The target is a bacterial putative pre-16S rRNA nuclease.

Target sequence: MKYLGIDFGTKRTGLAIAPDGRVAVLKETIRSQSQNATIKRVKEIVENDAIECIVVGHPLHLDSSHTEMTEQVERFVEKLRNHVSVPVQLFDERMTSEMAATLLRGVKDAERDQVAAQIVLQNFLDQLPKE

Starting binder sequence: MEERKYKLAIKRLRNIHRVLRSKAKSKKEKKELDRIYDEREEAVKKLSVKDAMIAVLVLMNKAATKYPGEFDEELEELLEVYNQ

Co-folded model of the target and the binder:
Amino acid sequence: MKYLGIDFGTKRTGLAIAPDGRVAVLKETIRSQSQNATIKRVKEIVENDAIECIVVGHPLHLDSSHTEMTEQVERFVEKLRNHVSVPVQLFDERMTSEMAATLLRGVKDAERDQVAAQIVLQNFLDQLPKE
Amino acid sequence: MEERKYKLAIKRLRNIHRVLRSKAKSKKEKKELDRIYDEREEAVKKLSVKDAMIAVLVLMNKAATKYPGEFDEELEELLEVYNQ
């Protein structure tokens, strides 16, 4: 199964892909402040790369406090589900945030959004049933 | 030069497999790890040098979080080479 991973942001959205559902790799960074433009680009990728499932990082705090970013991600996913015909799943990032921070401090700024999406996607793949 | 980076990425992927396998508590878990890492190595060998390095960085960082202290030097080296 071919997966697309998304690290949504209001100015920059990182994308990763798993072409055979085994190893996540970088895909691209969408640089747009428009949710509609970001959704349009994601829809193009889903169609062009034959994506079968979308995974979106769900930024929650360990104390369950609601953030403005949490709401923005949830609204993005709601809109995206209306524009694509493949499943869109939220993936809870609370247990992986410390792991991500260490690696992201070590990578170049230009790649951080894509690597963040790759981490989300790889963690999701690792939790899938074995068949 | 790119061949050296590829070889390092594959070497580090195999290192993750070896360490995780040594921590496995059952034959079933060891067999599952062997299957997963055979598939991962096949996938990584199809990647560009850059994508292979980053994929293995992500996998090693995940393993290092689960077993602190096991991959410190290897992760630091891999990250340094990736940034070159």

All structures and binding outcomes here are computational predictions, and none has been measured.

The first variant carries R40F in binder helix 2, where the arginine lies against target V23 and forms a salt bridge with target D126. The predicted effect is strongly negative, and the starting design stays. The binder can no longer be placed reliably. Phenylalanine cannot pair with a carboxylate, so the missing salt bridge is a likely cause.

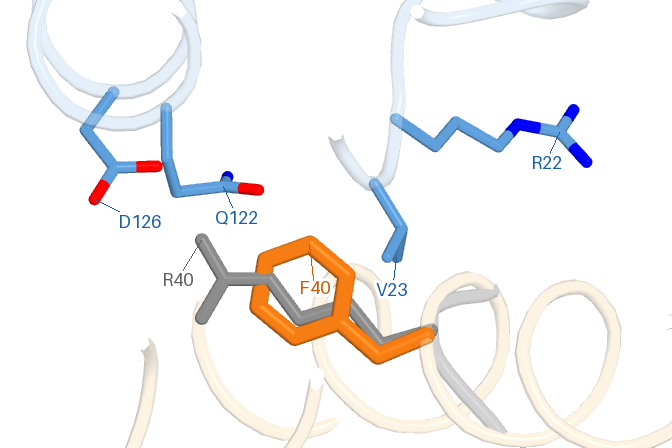
R40F laid onto the earlier pose near target R22, V23, Q122 and D126, with the old side chain gray, the new one orange and target residues blue. Each close-up shows one of several predicted models, with close polar atoms joined by dashes; the text counts only contacts that most of the models share.

E42D/A55G/L79R changes three helices. Binder E42 has no steady partner, A55 grazes target V23, A24 and Q118, and L79 rests on target G106. This variant is expected to be a much weaker binder and is dropped. No dependable pose emerges. Glycine may loosen helix 3, or arginine may spoil a nonpolar contact, but their effects are not separated.

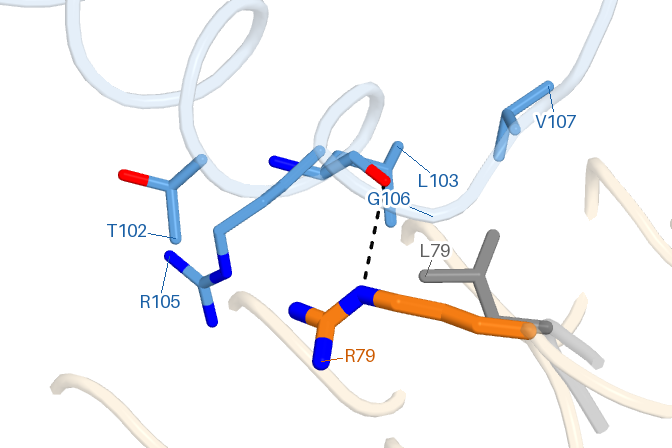
L79R beside target L103, R105, G106 and V107.

E39Q removes the charge from a helix 2 glutamate that touches target R22 and forms a salt bridge with it. The score is about level, and the replacement is not kept. Q39 still lies against the arginine without the bridge, and binder I54 gains contact with target V115. This charge pair appears dispensable.

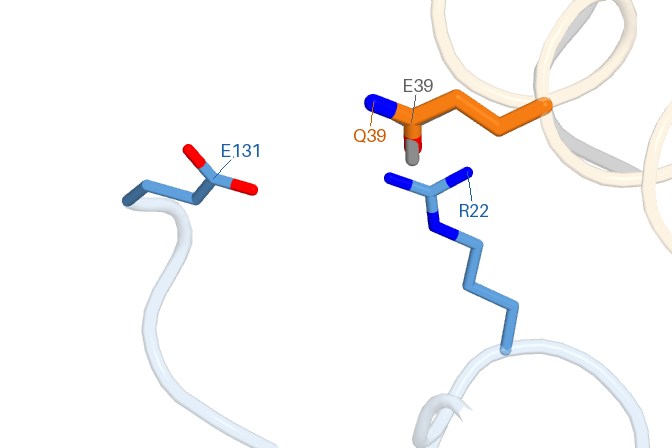
E39Q with target R22 and E131.

R35G strips away a helix 2 side chain that only brushes target K130. The predicted effect is neutral, so R35 stays. Glycine makes no lasting contact, while binder I36 now meets that lysine, perhaps making up for what little is lost.

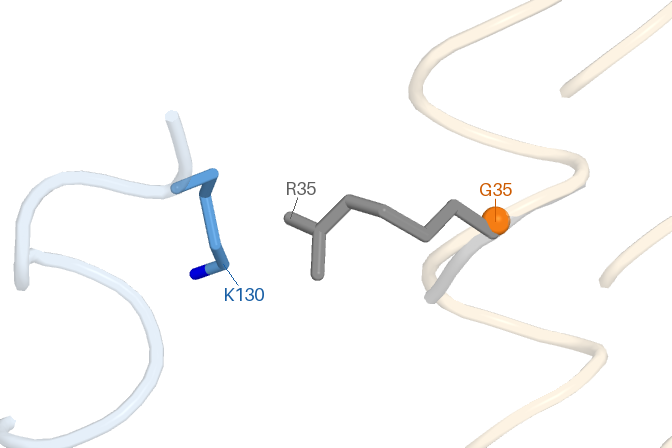
R35G near target K130.

V58K puts a charge in helix 3, where the valine nestles against target Q118, I119 and Q122. The modelled interface deteriorates sharply, and V58 is retained. The variant has no reliable bound arrangement, probably because this closely packed site would bury the lysine's charge without a partner.

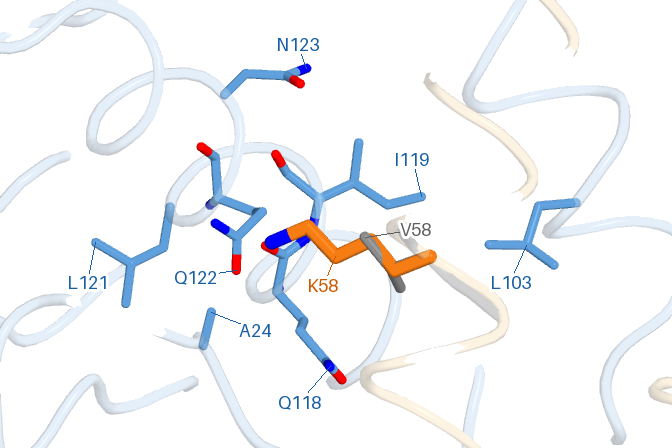
V58K laid onto the earlier pose among target L103, Q118, I119 and Q122.

L57W enlarges a helix 3 residue that contacts target L103. The variant is inferior by the score and is set aside. Tryptophan keeps that contact and reaches target V107, but neighbouring binder V58 loses target Q118. The bulky ring may gain its reach at the expense of the fit next door.

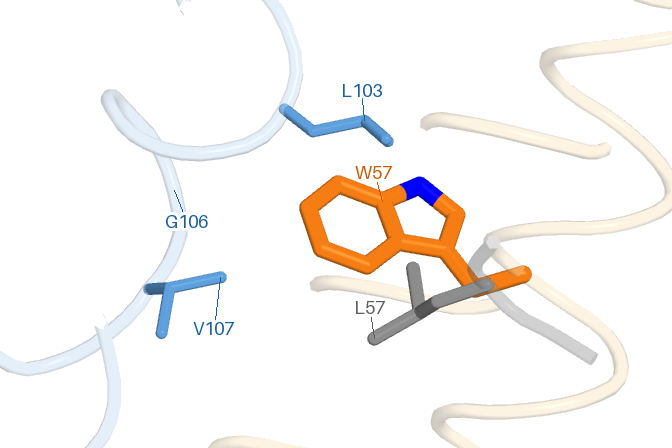
L57W with target L103, G106 and V107.

E32D shortens a helix 2 side chain that leans on target K130. The modelled interface is about as good as before, and the starting design remains. D32 has no persistent contact, and binder I36 meets the lysine instead, suggesting that this edge of the interface adjusts easily.

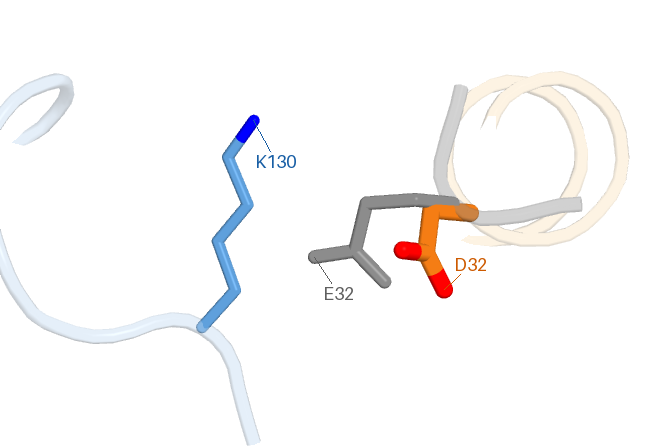
E32D near target K130.

K50L, near the start of helix 3, replaces a lysine that forms a salt bridge with target E111. The modelled interface improves, and this becomes the best design so far. L50 settles against target L26, binder I54 gains target E111, and binder Y82 now touches target K108 and hydrogen bonds to its backbone. Nonpolar packing and the added contacts nearby seem to outweigh the charge pair.

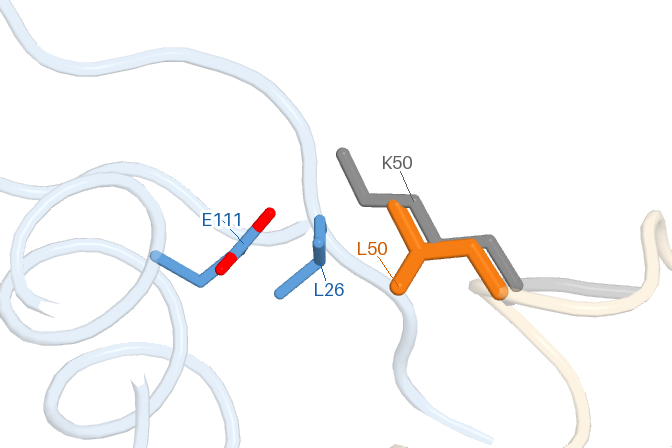
K50L with target L26 and E111.

With K50L carried forward, L47W alters the loop between binder helices 2 and 3, where the leucine sits on target V25. The predicted effect is strongly negative, so L47 stays. W47 touches target V23 as well as V25, and binder K62 gains target Q122, but binder A43 loses target V23. The large ring may crowd the end of helix 2 away from the target.

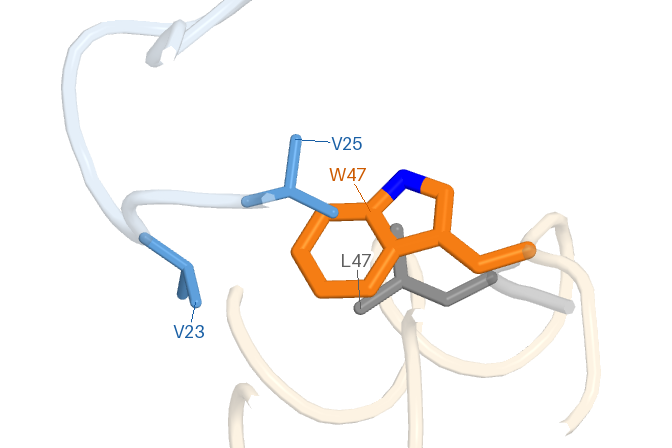
L47W beside target V23 and V25.

D51L/N61T/Y82E spans helices 3 and 4. Binder D51 touches target V25, while N61 contacts target M99 and L103 and hydrogen bonds to the backbone of M99 and A100. Binder Y82 lies along target V107 and K108, bonding to the K108 backbone and to E111. The variant is far inferior by the score and is discarded. It yields no trustworthy pose. Threonine may be too short for the backbone bonds, and glutamate may repel target E111, though no single replacement can be blamed.

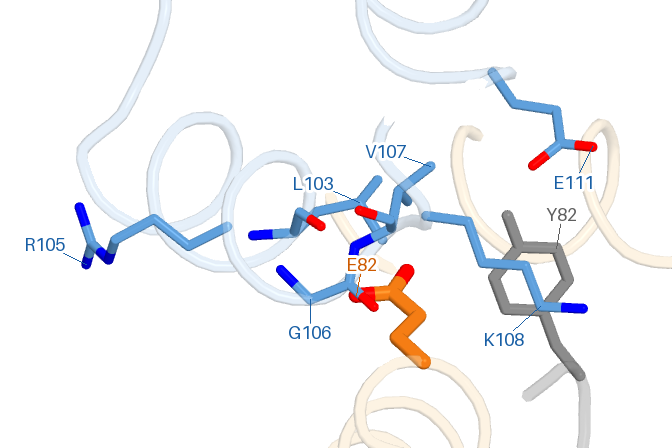
Y82E laid onto the earlier pose near target V107, K108 and E111.

L59N makes a helix 3 position polar where the leucine meets target Q122. Predicted binding is essentially unchanged, and the replacement is not adopted. N59 has no stable contact. Helix 2 loses some packing on target R22 and V23, while binder L50 and Y82 pack against target E111 and binder I54 shifts to target Q118. These changes may offset each other.

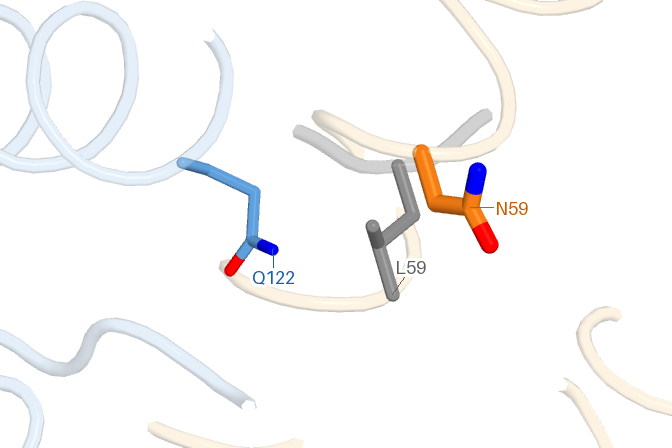
L59N near target Q122.

V58Y puts an aromatic ring where the valine meets target Q118, I119 and Q122. The variant roughly ties with the best design so far, which keeps V58. Tyrosine contacts target M99, I119 and Q122 and hydrogen bonds to target D126, with mixed gains and losses elsewhere. Since a large side chain fits, charge is the likelier problem with V58K.

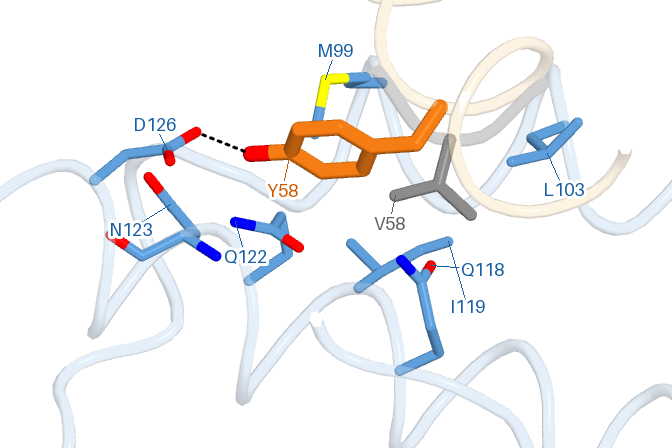
V58Y among target M99, I119, Q122 and D126.

In I36V/L47F/V58D, the old binder I36 skims target K130, L47 rests on target V25, and V58 fits against target Q118, I119 and Q122. The modelled interface deteriorates greatly, and nothing is kept. V36 has no steady partner, F47 spreads over target V23 and V25, and D58 makes only glancing contacts. Binder E39 also loses its salt bridge to target R22. Charge at 58 and bulk at 47 both echo earlier losses, so either could be responsible.

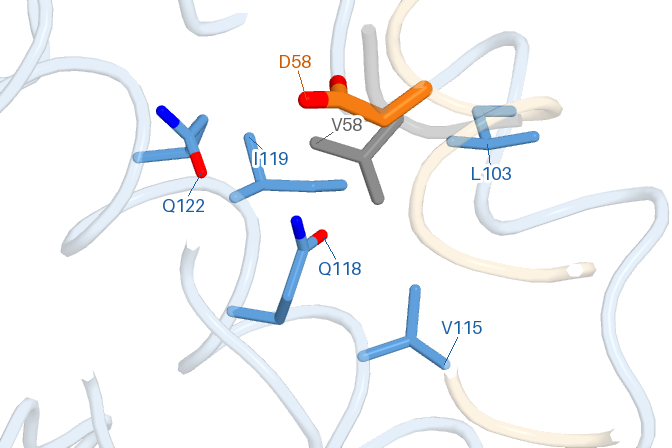
V58D among target L103, V115, Q118, I119 and Q122.

D51M/Y82F/N83F removes polar groups from helices 3 and 4. Binder D51 touches target V25, Y82 hydrogen bonds to target E111 and the K108 backbone, and N83 touches target K108 and bonds to the G106 backbone. The variant is expected to be a far weaker binder and is rejected. Its position on the target is uncertain. Phenylalanine side chains cannot make those hydrogen bonds, a plausible cause, although D51M may contribute.

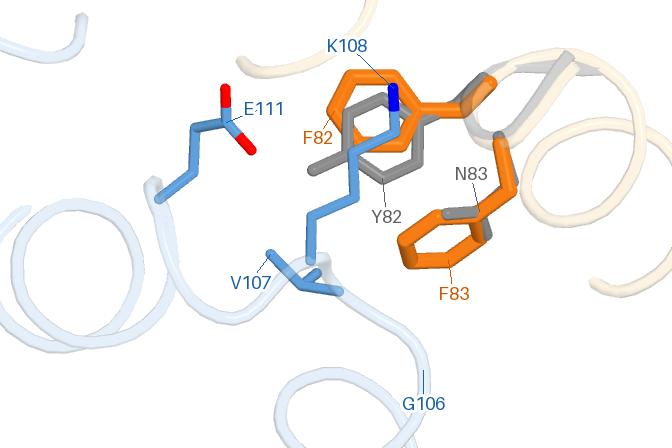
Y82F and N83F laid onto the earlier pose beside target G106, V107, K108 and E111.

T65V exchanges a hydroxyl for a methyl in helix 3, where the threonine touches and hydrogen bonds to target S97. The predicted effect is negligible, and T65 stays. Valine contacts target M99 instead, and binder N61 loses its bond to that residue's backbone. The nonpolar contact may compensate for the lost bonds.

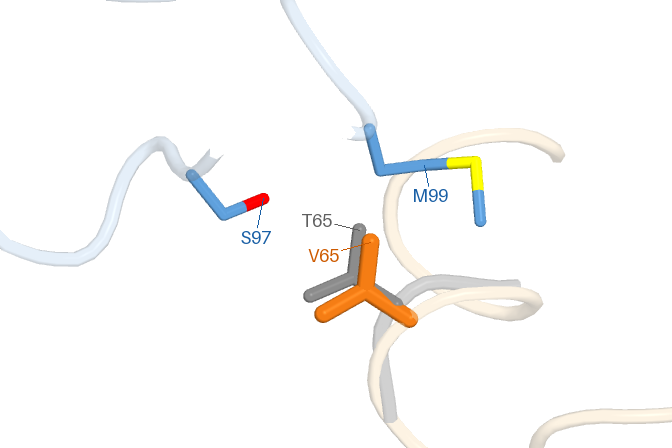
T65V with target S97 and M99.

A43S/L79F/N83H changes helices 2 and 4. Binder A43 touches target V23, L79 covers target L103 and G106, and N83 contacts target K108 and bonds to the G106 backbone. The variant is superior by the score and becomes the best design so far. S43 keeps its packing and adds a hydrogen bond to target D20, F79 covers the same residues as the leucine, and H83 retains only the backbone bond. Binder E42 gains a salt bridge with target R22, and target L103 meets binder V58 in place of L57. Adding polar bonds while preserving existing ones may explain the gain, but no replacement is tested alone.

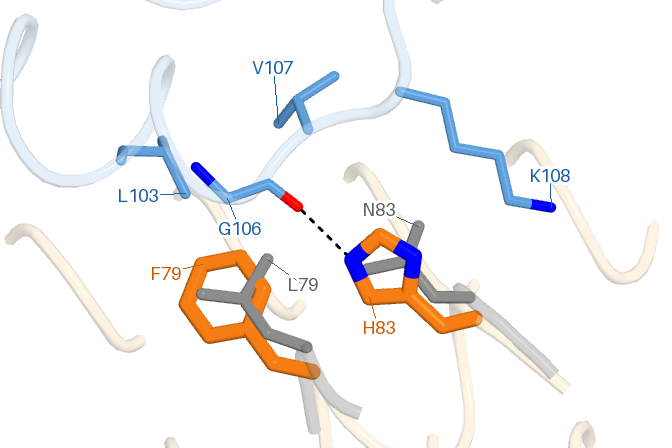
L79F and N83H with target L103, G106, V107 and K108.

On that background, E42D shortens the helix 2 glutamate now paired with target R22. The score hardly moves, and E42 is retained. D42 makes no steady contact, so that bridge seems to add little. This also points toward A55G or L79R as the trouble in E42D/A55G/L79R, although the background differs.

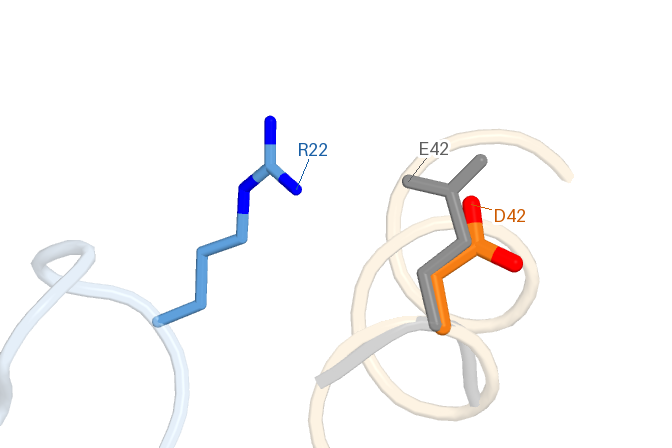
E42D near target R22.

The best design overall carries A43S/K50L/L79F/N83H. It is expected to be a much stronger binder than the starting design, and its interface is predicted with confidence.

Final sequence: MEERKYKLAIKRLRNIHRVLRSKAKSKKEKKELDRIYDEREESVKKLSVLDAMIAVLVLMNKAATKYPGEFDEELEELFEVYHQ

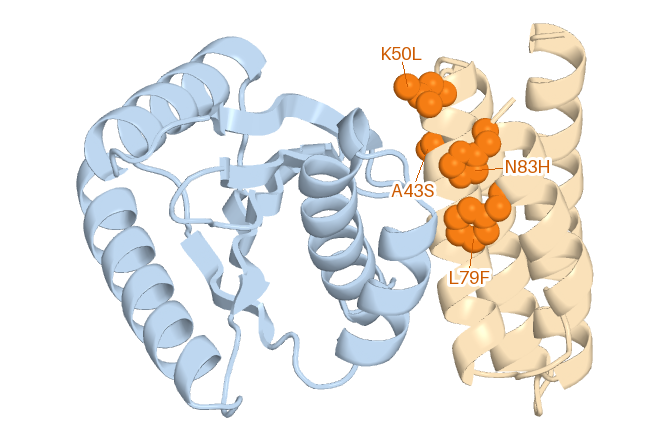
The whole final complex, with the target pale blue, the binder pale orange and the side chains that differ from the start as orange spheres.

The predictions favor a binder whose helix 3 lays uncharged side chains against the target's helices, with I54 on target E111 and V115, and position 58 on target L103, Q118, I119 and Q122. Valine or tyrosine suits 58, whereas charge there appears harmful. Leucine is preferred to lysine at 50, although its contact with target L26 does not persist in the final model. Leucine also serves better than tryptophan at 47 and 57.

Around this core, the predictions favor keeping binder R40 paired with target D126. The best design also has binder K62 bonded to target N123 and D126, a small polar S43 reaching target D20, and a nonpolar F79 over target L103 and G106. Binder N61, Y82 and H83 hydrogen bond to the target backbone at M99, K108 and G106, respectively, and side chains unable to make such bonds seem best avoided. The evidence for positions 43, 61, 79, 82 and 83 comes only from combined replacements, and 62 is never varied. Positions 32, 35, 39, 42, 59 and 65 tolerate the single replacements tried, with little change in predicted binding.